Scientist: How does a binder cover a greasy patch with charges scattered around it? That is the problem on the HTH LytTR-type domain of RcoM 2, a heme-containing CO-sensing transcriptional regulator from Paraburkholderia xenovorans.

The target: IPVYRKSRVILIDLKDIVRFQGDGHYTTIVTKDERYLSNLSLADLELRLDSSVYLRVHRSHIVSLPYAVELVKLDESVNLVMDDAEQTQVPVSRSRTAQLKELLGV

The starting 93-residue minibinder: SDFFYNIPERFLQVFRGLRAEADRARDADELRRAVRRYRRRAERLFDLMRRRVAGAGSEAEAERGRRSIRFNRTVFDMALENAEEAIRRLERQ

Structure prediction before any mutation:
Amino acid sequence: IPVYRKSRVILIDLKDIVRFQGDGHYTTIVTKDERYLSNLSLADLELRLDSSVYLRVHRSHIVSLPYAVELVKLDESVNLVMDDAEQTQVPVSRSRTAQLKELLGV
Amino acid sequence: SDFFYNIPERFLQVFRGLRAEADRARDADELRRAVRRYRRRAERLFDLMRRRVAGAGSEAEAERGRRSIRFNRTVFDMALENAEEAIRRLERQ
């Protein structure tokens, strides 16, 4: 995935990416060690990424399933704990929670 | 498909199998028996995971195992809640 850093294009290996986070202007690509900015929207990324590995879980988040290491149950939704440096909890939207439950058989 | 790489296939089989039993059951006692069977299967898998944690060669490996146990316990508890709700629906028939 190409990213921009100090006016350069840097290619990031997809397998190193833990998650993508959007803020409406840019997408932050999070690896275990660093963060990068991309001009690609989460919608564009979702179309390009292998959906068996990368899942759009929220309007602001795409996660890499190999890096999802815990699930935190909430009243009507769940958070995923991601294996990045901060052990970030990523919210799963209510509509995406139902999808995840169906896929898990719950 | 493997939607959660950190959920062993044998656990997915437990979760999905119990859901299928809940969908097919025609009386509450039938489903209660299924819940007991799947609980025993899950507890055997949790026992295996706990043994692997106890035998881990590093704290990093042990913590990964403990995290996996918590993950699968949370999902199994959700599967049980779904099945218990189905039992209550069958009892109201």

Colleague: Its first and third helices face the site, where the target mixes nonpolar L65, P66, V69 and L104 with charged E70 and D83. All structures and binding outcomes here are computed, not measured.

Scientist: Any binding penalty from the binder swaps V75I/A79S?

Colleague: None; the prediction is a bonus, making this the best design so far. In helix 3, I75 rests on target L104 as valine did, while S79, like alanine, only grazes target V106. The larger isoleucine may fit more snugly, but the contacts don't show why the pair helps.

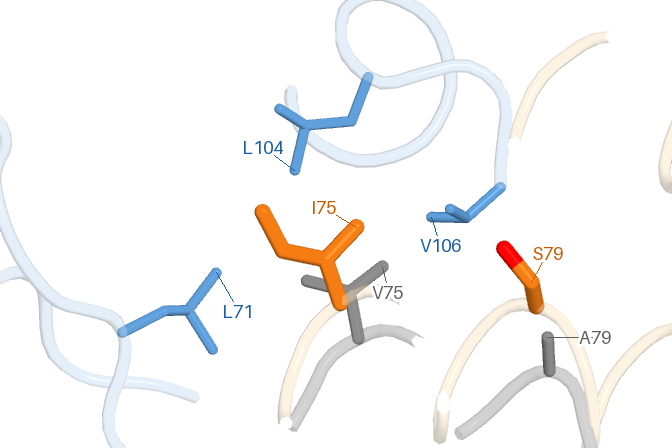
V75I/A79S near target L71, L104 and V106, with old side chains gray, new ones orange and target residues blue. These views use one predicted model apiece and draw its polar contacts as dashes; the text goes by what most predictions agree on, which may be fewer bonds.

Scientist: Is R67H/R70T something I'd regret ordering, binding-wise?

Colleague: Probably; predicted binding gets worse. Both helix 3 arginines formed salt bridges with target E70, and R67 hydrogen-bonded to target Q87. H67 only brushes the surface, and T70 touches E70 without a charge to pair with it. Lost reach and charge could explain the drop.

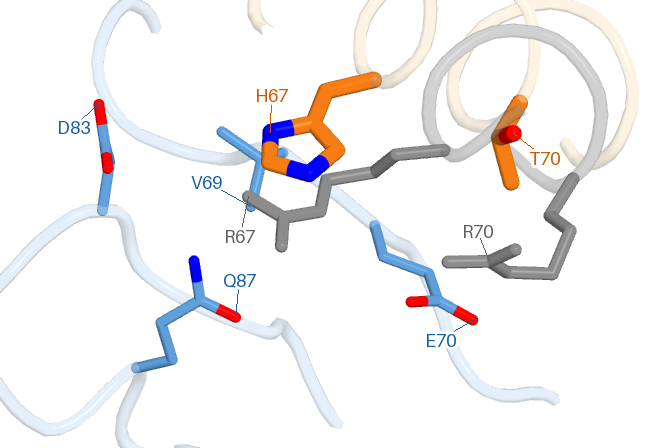
R67H/R70T beside target V69, E70, D83 and Q87.

Scientist: Does F3L/E81I improve complementarity at the interface?

Colleague: No, modelled binding worsens. In helix 1, F3 lay against target L65 and L103; in helix 3, E81 paired with target K73. Neither replacement keeps a steady contact, so either loss could be responsible.

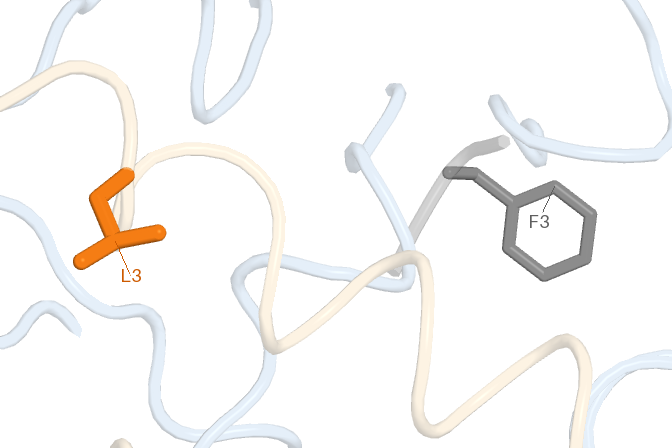
F3L, with the old binder laid onto the new pose and no target residue close enough to draw.

Scientist: Does the R19Q/S79Y mutant represent an improvement in binding?

Colleague: No, a large predicted regression, with no reliable placement of the binder. R19 in helix 1 had hydrogen-bonded to the backbone of target V106, which S79 skimmed. A bulky tyrosine may crowd that spot, though the swaps can't be separated.

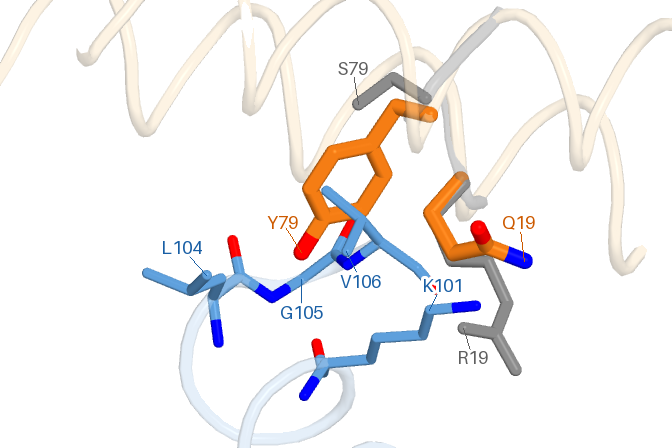
R19Q/S79Y laid onto the earlier pose, near target K101, L104, G105 and V106.

Scientist: Any binding penalty from F3Y/F4L?

Colleague: None predicted, and no bonus either, so it isn't kept. Both phenylalanines covered target L65 and L103, and their replacements lose steady contact. The binder shifts, bringing its P8 and L12 onto target P66, which may compensate.

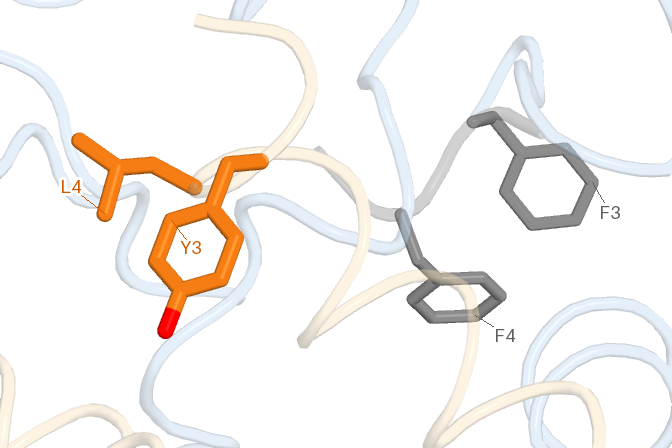
F3Y/F4L, with the old binder laid onto the new pose and no target residue near enough to show.

Scientist: Would I regret ordering I7K/F71L?

Colleague: Probably; binding is expected to weaken. I7 in helix 1 grazed target L104, whereas lysine finds no steady partner. In helix 3, leucine keeps F71's contacts with target V69, E70 and L71, perhaps covering them less fully. Binder Y5 and N6 also let go of target P66.

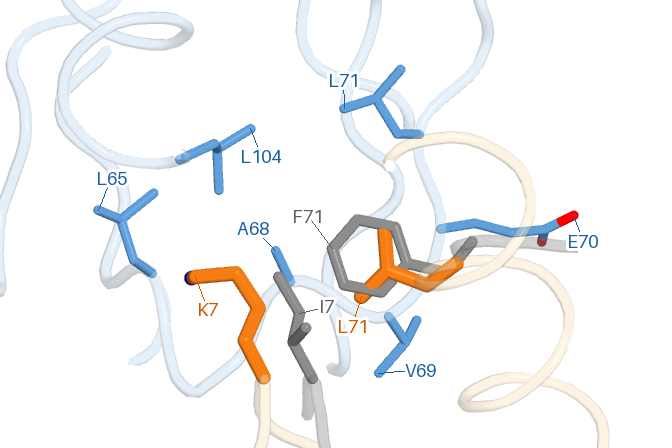
I7K/F71L among target L65, V69, E70, L71 and L104.

Scientist: Does I7V/M78E make the surfaces fit better?

Colleague: Yes, predicted binding improves greatly, and this becomes the best design so far. V7 has no steady contact. In helix 3, M78 touched target K73, K101 and V106, but glutamate keeps only V106. The binder repositions: its Y5 gains target K15 and Y67, and its P8 gains target P66. The benefit may come from that new seating, though neither swap can be credited alone.

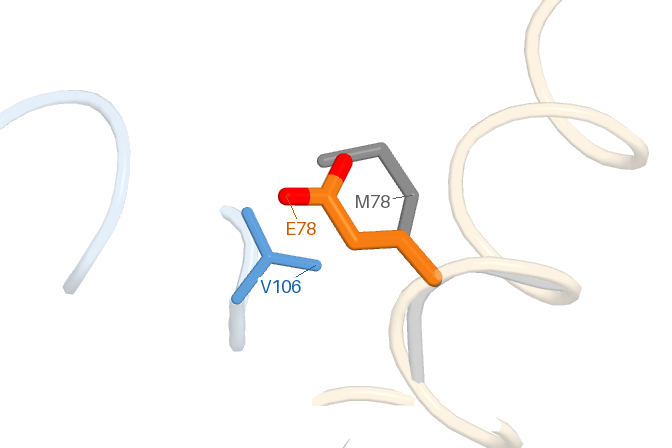
M78E beside target V106, with the old binder laid onto the new pose.

Scientist: Is the D2N/E9L mutant an improvement in binding?

Colleague: Yes, a predicted improvement, and it is now the best design so far. In helix 1, E9 hardly reached target V53 and P66, while leucine settles onto P66, a plausible match for that nonpolar ring. In the opening loop, N2 drops a negative charge and lightly touches target D13, K15 and D16.

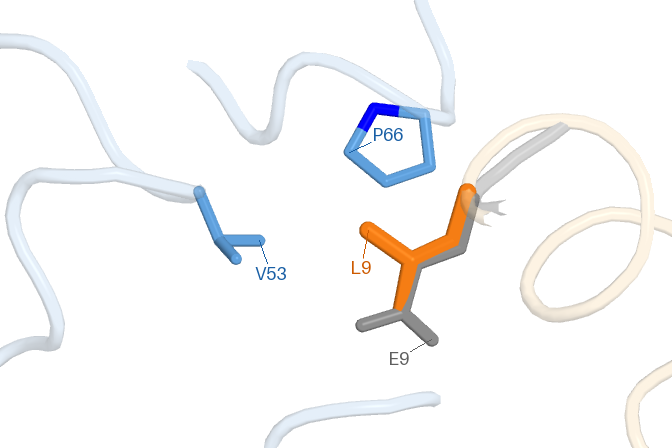
E9L next to target V53 and P66.

Scientist: Does F4L/R64H carry a binding penalty?

Colleague: Yes, a large one in the predictions, and the pose becomes uncertain. F4 only skimmed the target, while R64 in helix 3 formed a salt bridge with target D83, despite the like charge of target K32 nearby. F4L was tolerated earlier, which points toward histidine, but that was in a different pose.

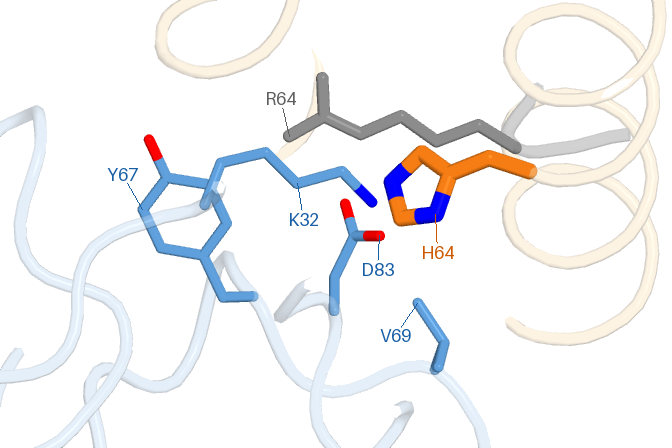
R64H laid onto the earlier pose, near target K32, Y67, V69 and D83.

Scientist: Is N2E/R16A an order I'd regret?

Colleague: Probably; predicted binding gets much worse. R16 in helix 1 hydrogen-bonded to the backbone of target S52 and L103, which alanine cannot do. E2 also brings a negative charge close to target D13. Both changes look unfavorable.

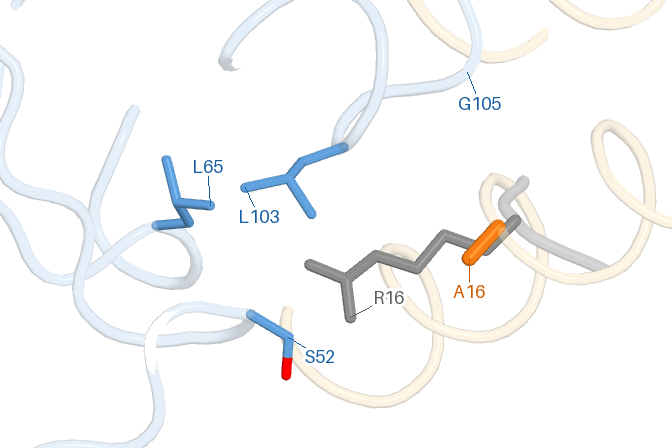
R16A facing target S52, L65, L103 and G105.

Scientist: Does L12Q/R19S improve complementarity?

Colleague: No, computed binding is about the same, so it isn't kept. L12 in helix 1 covered target L65, P66 and L104. Glutamine loses P66 but adds a hydrogen bond to the L65 backbone. S19 gives up arginine's bond to target V106, while binder S79 gains one to the backbone of target G105. The exchanges may cancel.

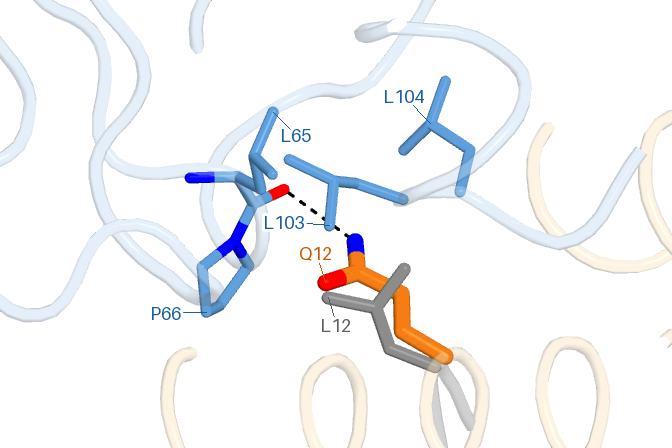
L12Q against target L65, P66, L103 and L104.

Scientist: Does the R64G/R67S mutant represent better binding?

Colleague: No, a large predicted regression, leaving no trustworthy pose. These arginines engaged target D83 and Q87, respectively. The replacements lack their reach, and glycine may also loosen helix 3.

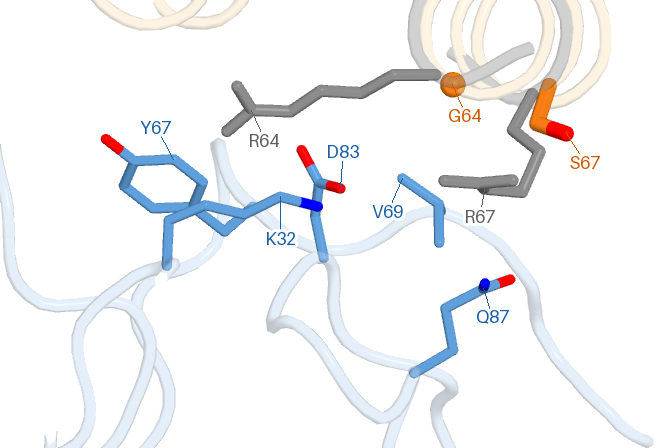
R64G/R67S laid onto the earlier pose, near target K32, D83 and Q87.

Scientist: Any binding cost to N2D/R16K?

Colleague: Yes, a predicted penalty. D2 gains a salt bridge with target K15 but sits near the like charge of target D16. K16 keeps the backbone bond to target S52 and loses the one to L103, perhaps because lysine lacks arginine's broad spread of hydrogen-bond donors.

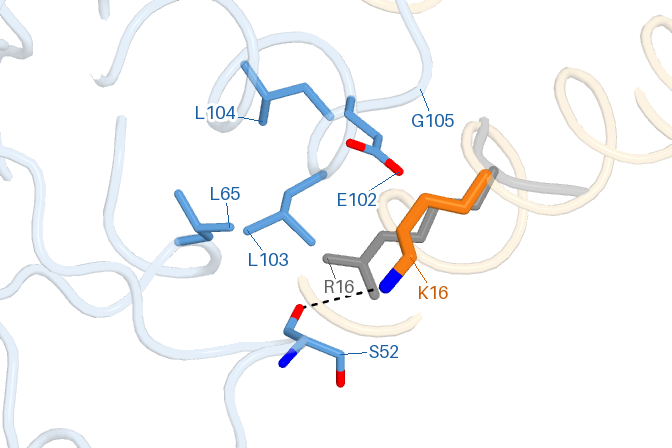
R16K near target S52, L103, L104 and G105.

Scientist: Would I regret F4Y/S79K, binding-wise?

Colleague: Probably; modelled binding falls sharply. Y4 grazes the same target residues as phenylalanine. K79 now presses on target G105, while binder R19 loses its hold on G105 and V106 and pairs with target E102 instead. Lysine may be displacing it, although the contacts don't fully explain so large a drop.

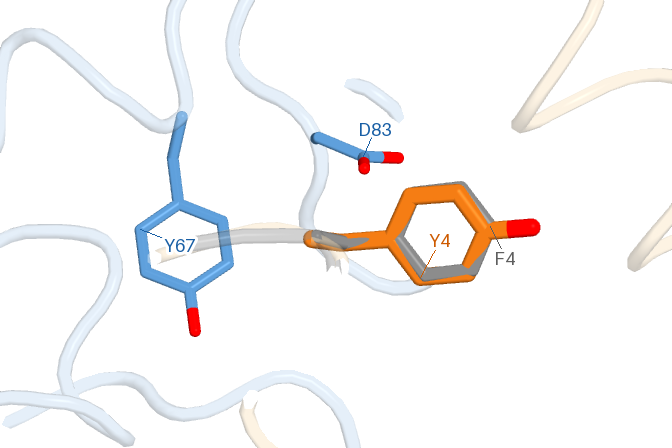
F4Y beside target Y67 and D83.

Scientist: Does N2I/R67K give a better fit to the target?

Colleague: No, predicted binding worsens greatly, and no dependable pose emerges. Isoleucine puts a greasy group where N2 bordered charged target residues. Lysine keeps R67's charge but may not reproduce its hydrogen bond to target Q87. Either could be at fault.

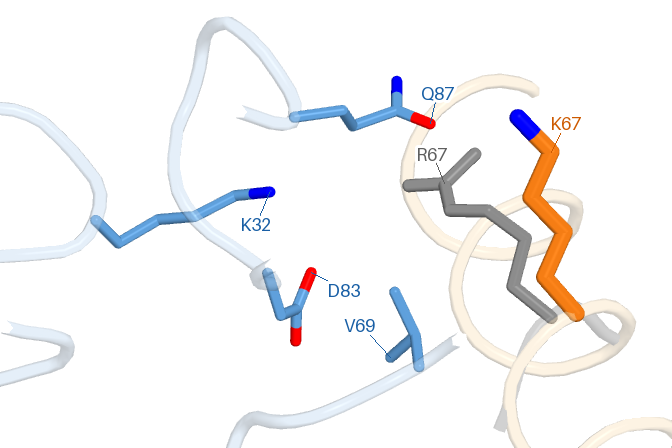
R67K laid onto the earlier pose, near target K32, V69, D83 and Q87.

Scientist: Is the R64N/E78K mutant a step up in binding?

Colleague: No, a large computed regression, with the binder's position unresolved. Asparagine cannot keep R64's salt bridge to target D83. K78 reverses the charge beside target V106, and might be repelled by the target lysines that methionine once touched.

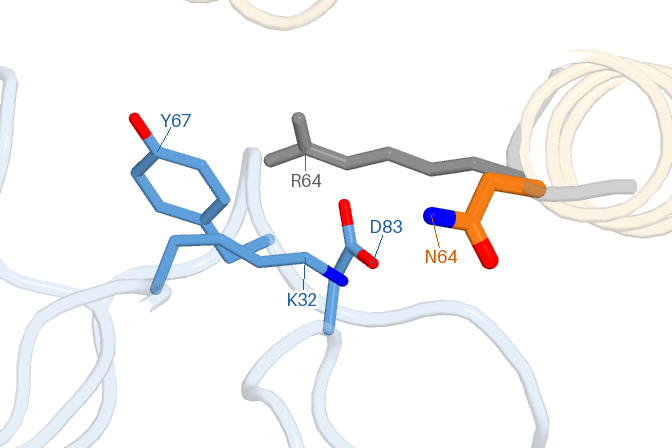
R64N laid onto the earlier pose, near target K32, Y67 and D83.

Scientist: Any binding penalty from Y5L/R16K?

Colleague: Yes, a heavy predicted penalty, with no convincing pose. Y5 in helix 1 spanned target K15, V53, P66 and Y67, a broad surface that leucine probably cannot cover. R16K also featured in an earlier losing mutant, so it may share the blame.

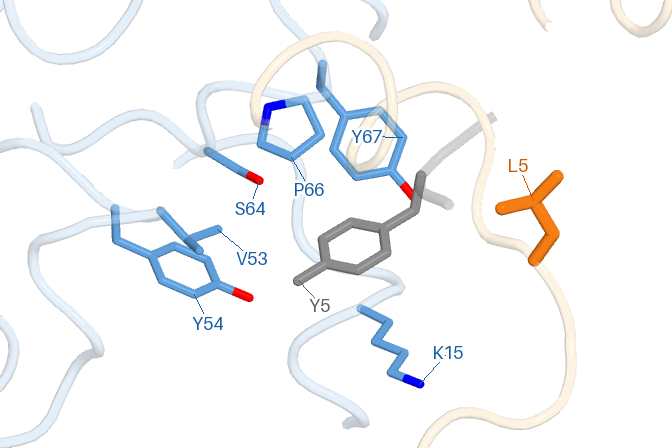
Y5L laid onto the earlier pose, near target K15, V53, P66 and Y67.

Scientist: Is R64A/E78Q something I'd regret ordering?

Colleague: Not really; predicted binding is essentially unchanged, and it isn't kept. A64 loses the salt bridge to target D83 but also removes a positive charge beside target K32, possibly an even trade. Q78 rests on target V106 as glutamate did. Binder R67 loses its bond to target Q87 and gains contact with target V69. Neither polar link seems indispensable.

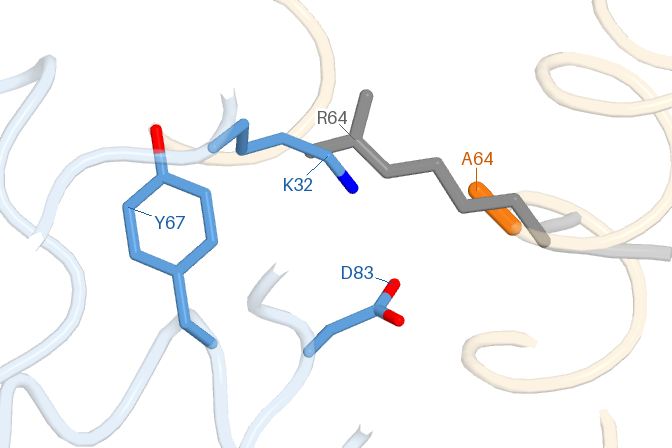
R64A near target K32, Y67 and D83.

Scientist: Which design comes out best overall?

Colleague: The one carrying V75I/A79S, I7V/M78E and D2N/E9L. It is predicted to bind far better than the start, with a confidently modelled interface.

Its sequence: SNFFYNVPLRFLQVFRGLRAEADRARDADELRRAVRRYRRRAERLFDLMRRRVAGAGSEAEAERGRRSIRFNRTIFDESLENAEEAIRRLERQ

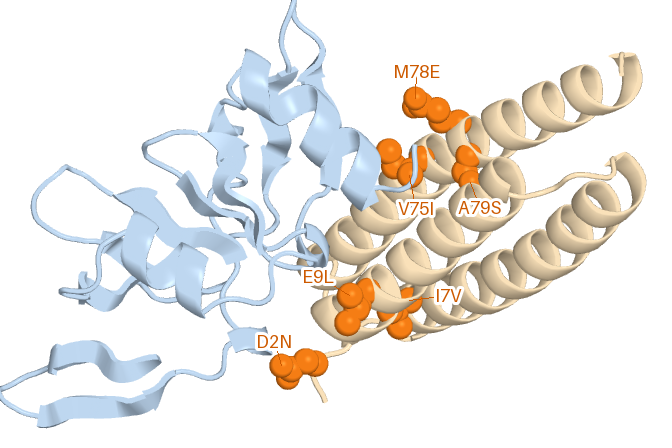
The final complex, with the target pale blue, the binder pale orange and side chains that differ from the start as orange spheres.

Scientist: So what does this target want from a binder?

Colleague: Every mutant pairs two swaps, so preferences at single positions are inferences. The predictions favor nonpolar cover around target P66, from an aromatic Y5 plus P8, L9 and L12, although glutamine is tolerated at 12 alongside S19. They favor binder R16 reaching the backbone of target S52 and L103. On helix 3, they favor F71 over target A68 through L71, arginine at 67 near target V69 and Q87, and glutamate or glutamine at 78 against target V106.

Binder R19 and R64 add polar contacts but appear replaceable in the right pairing, by serine and alanine respectively. Mutants with histidine, glycine or asparagine at 64 all fare badly. The predictions also argue against acidic or greasy residues at binder position 2, lysine at 78, large side chains at 79, and treating lysine as a stand-in for arginine at 16 or 67.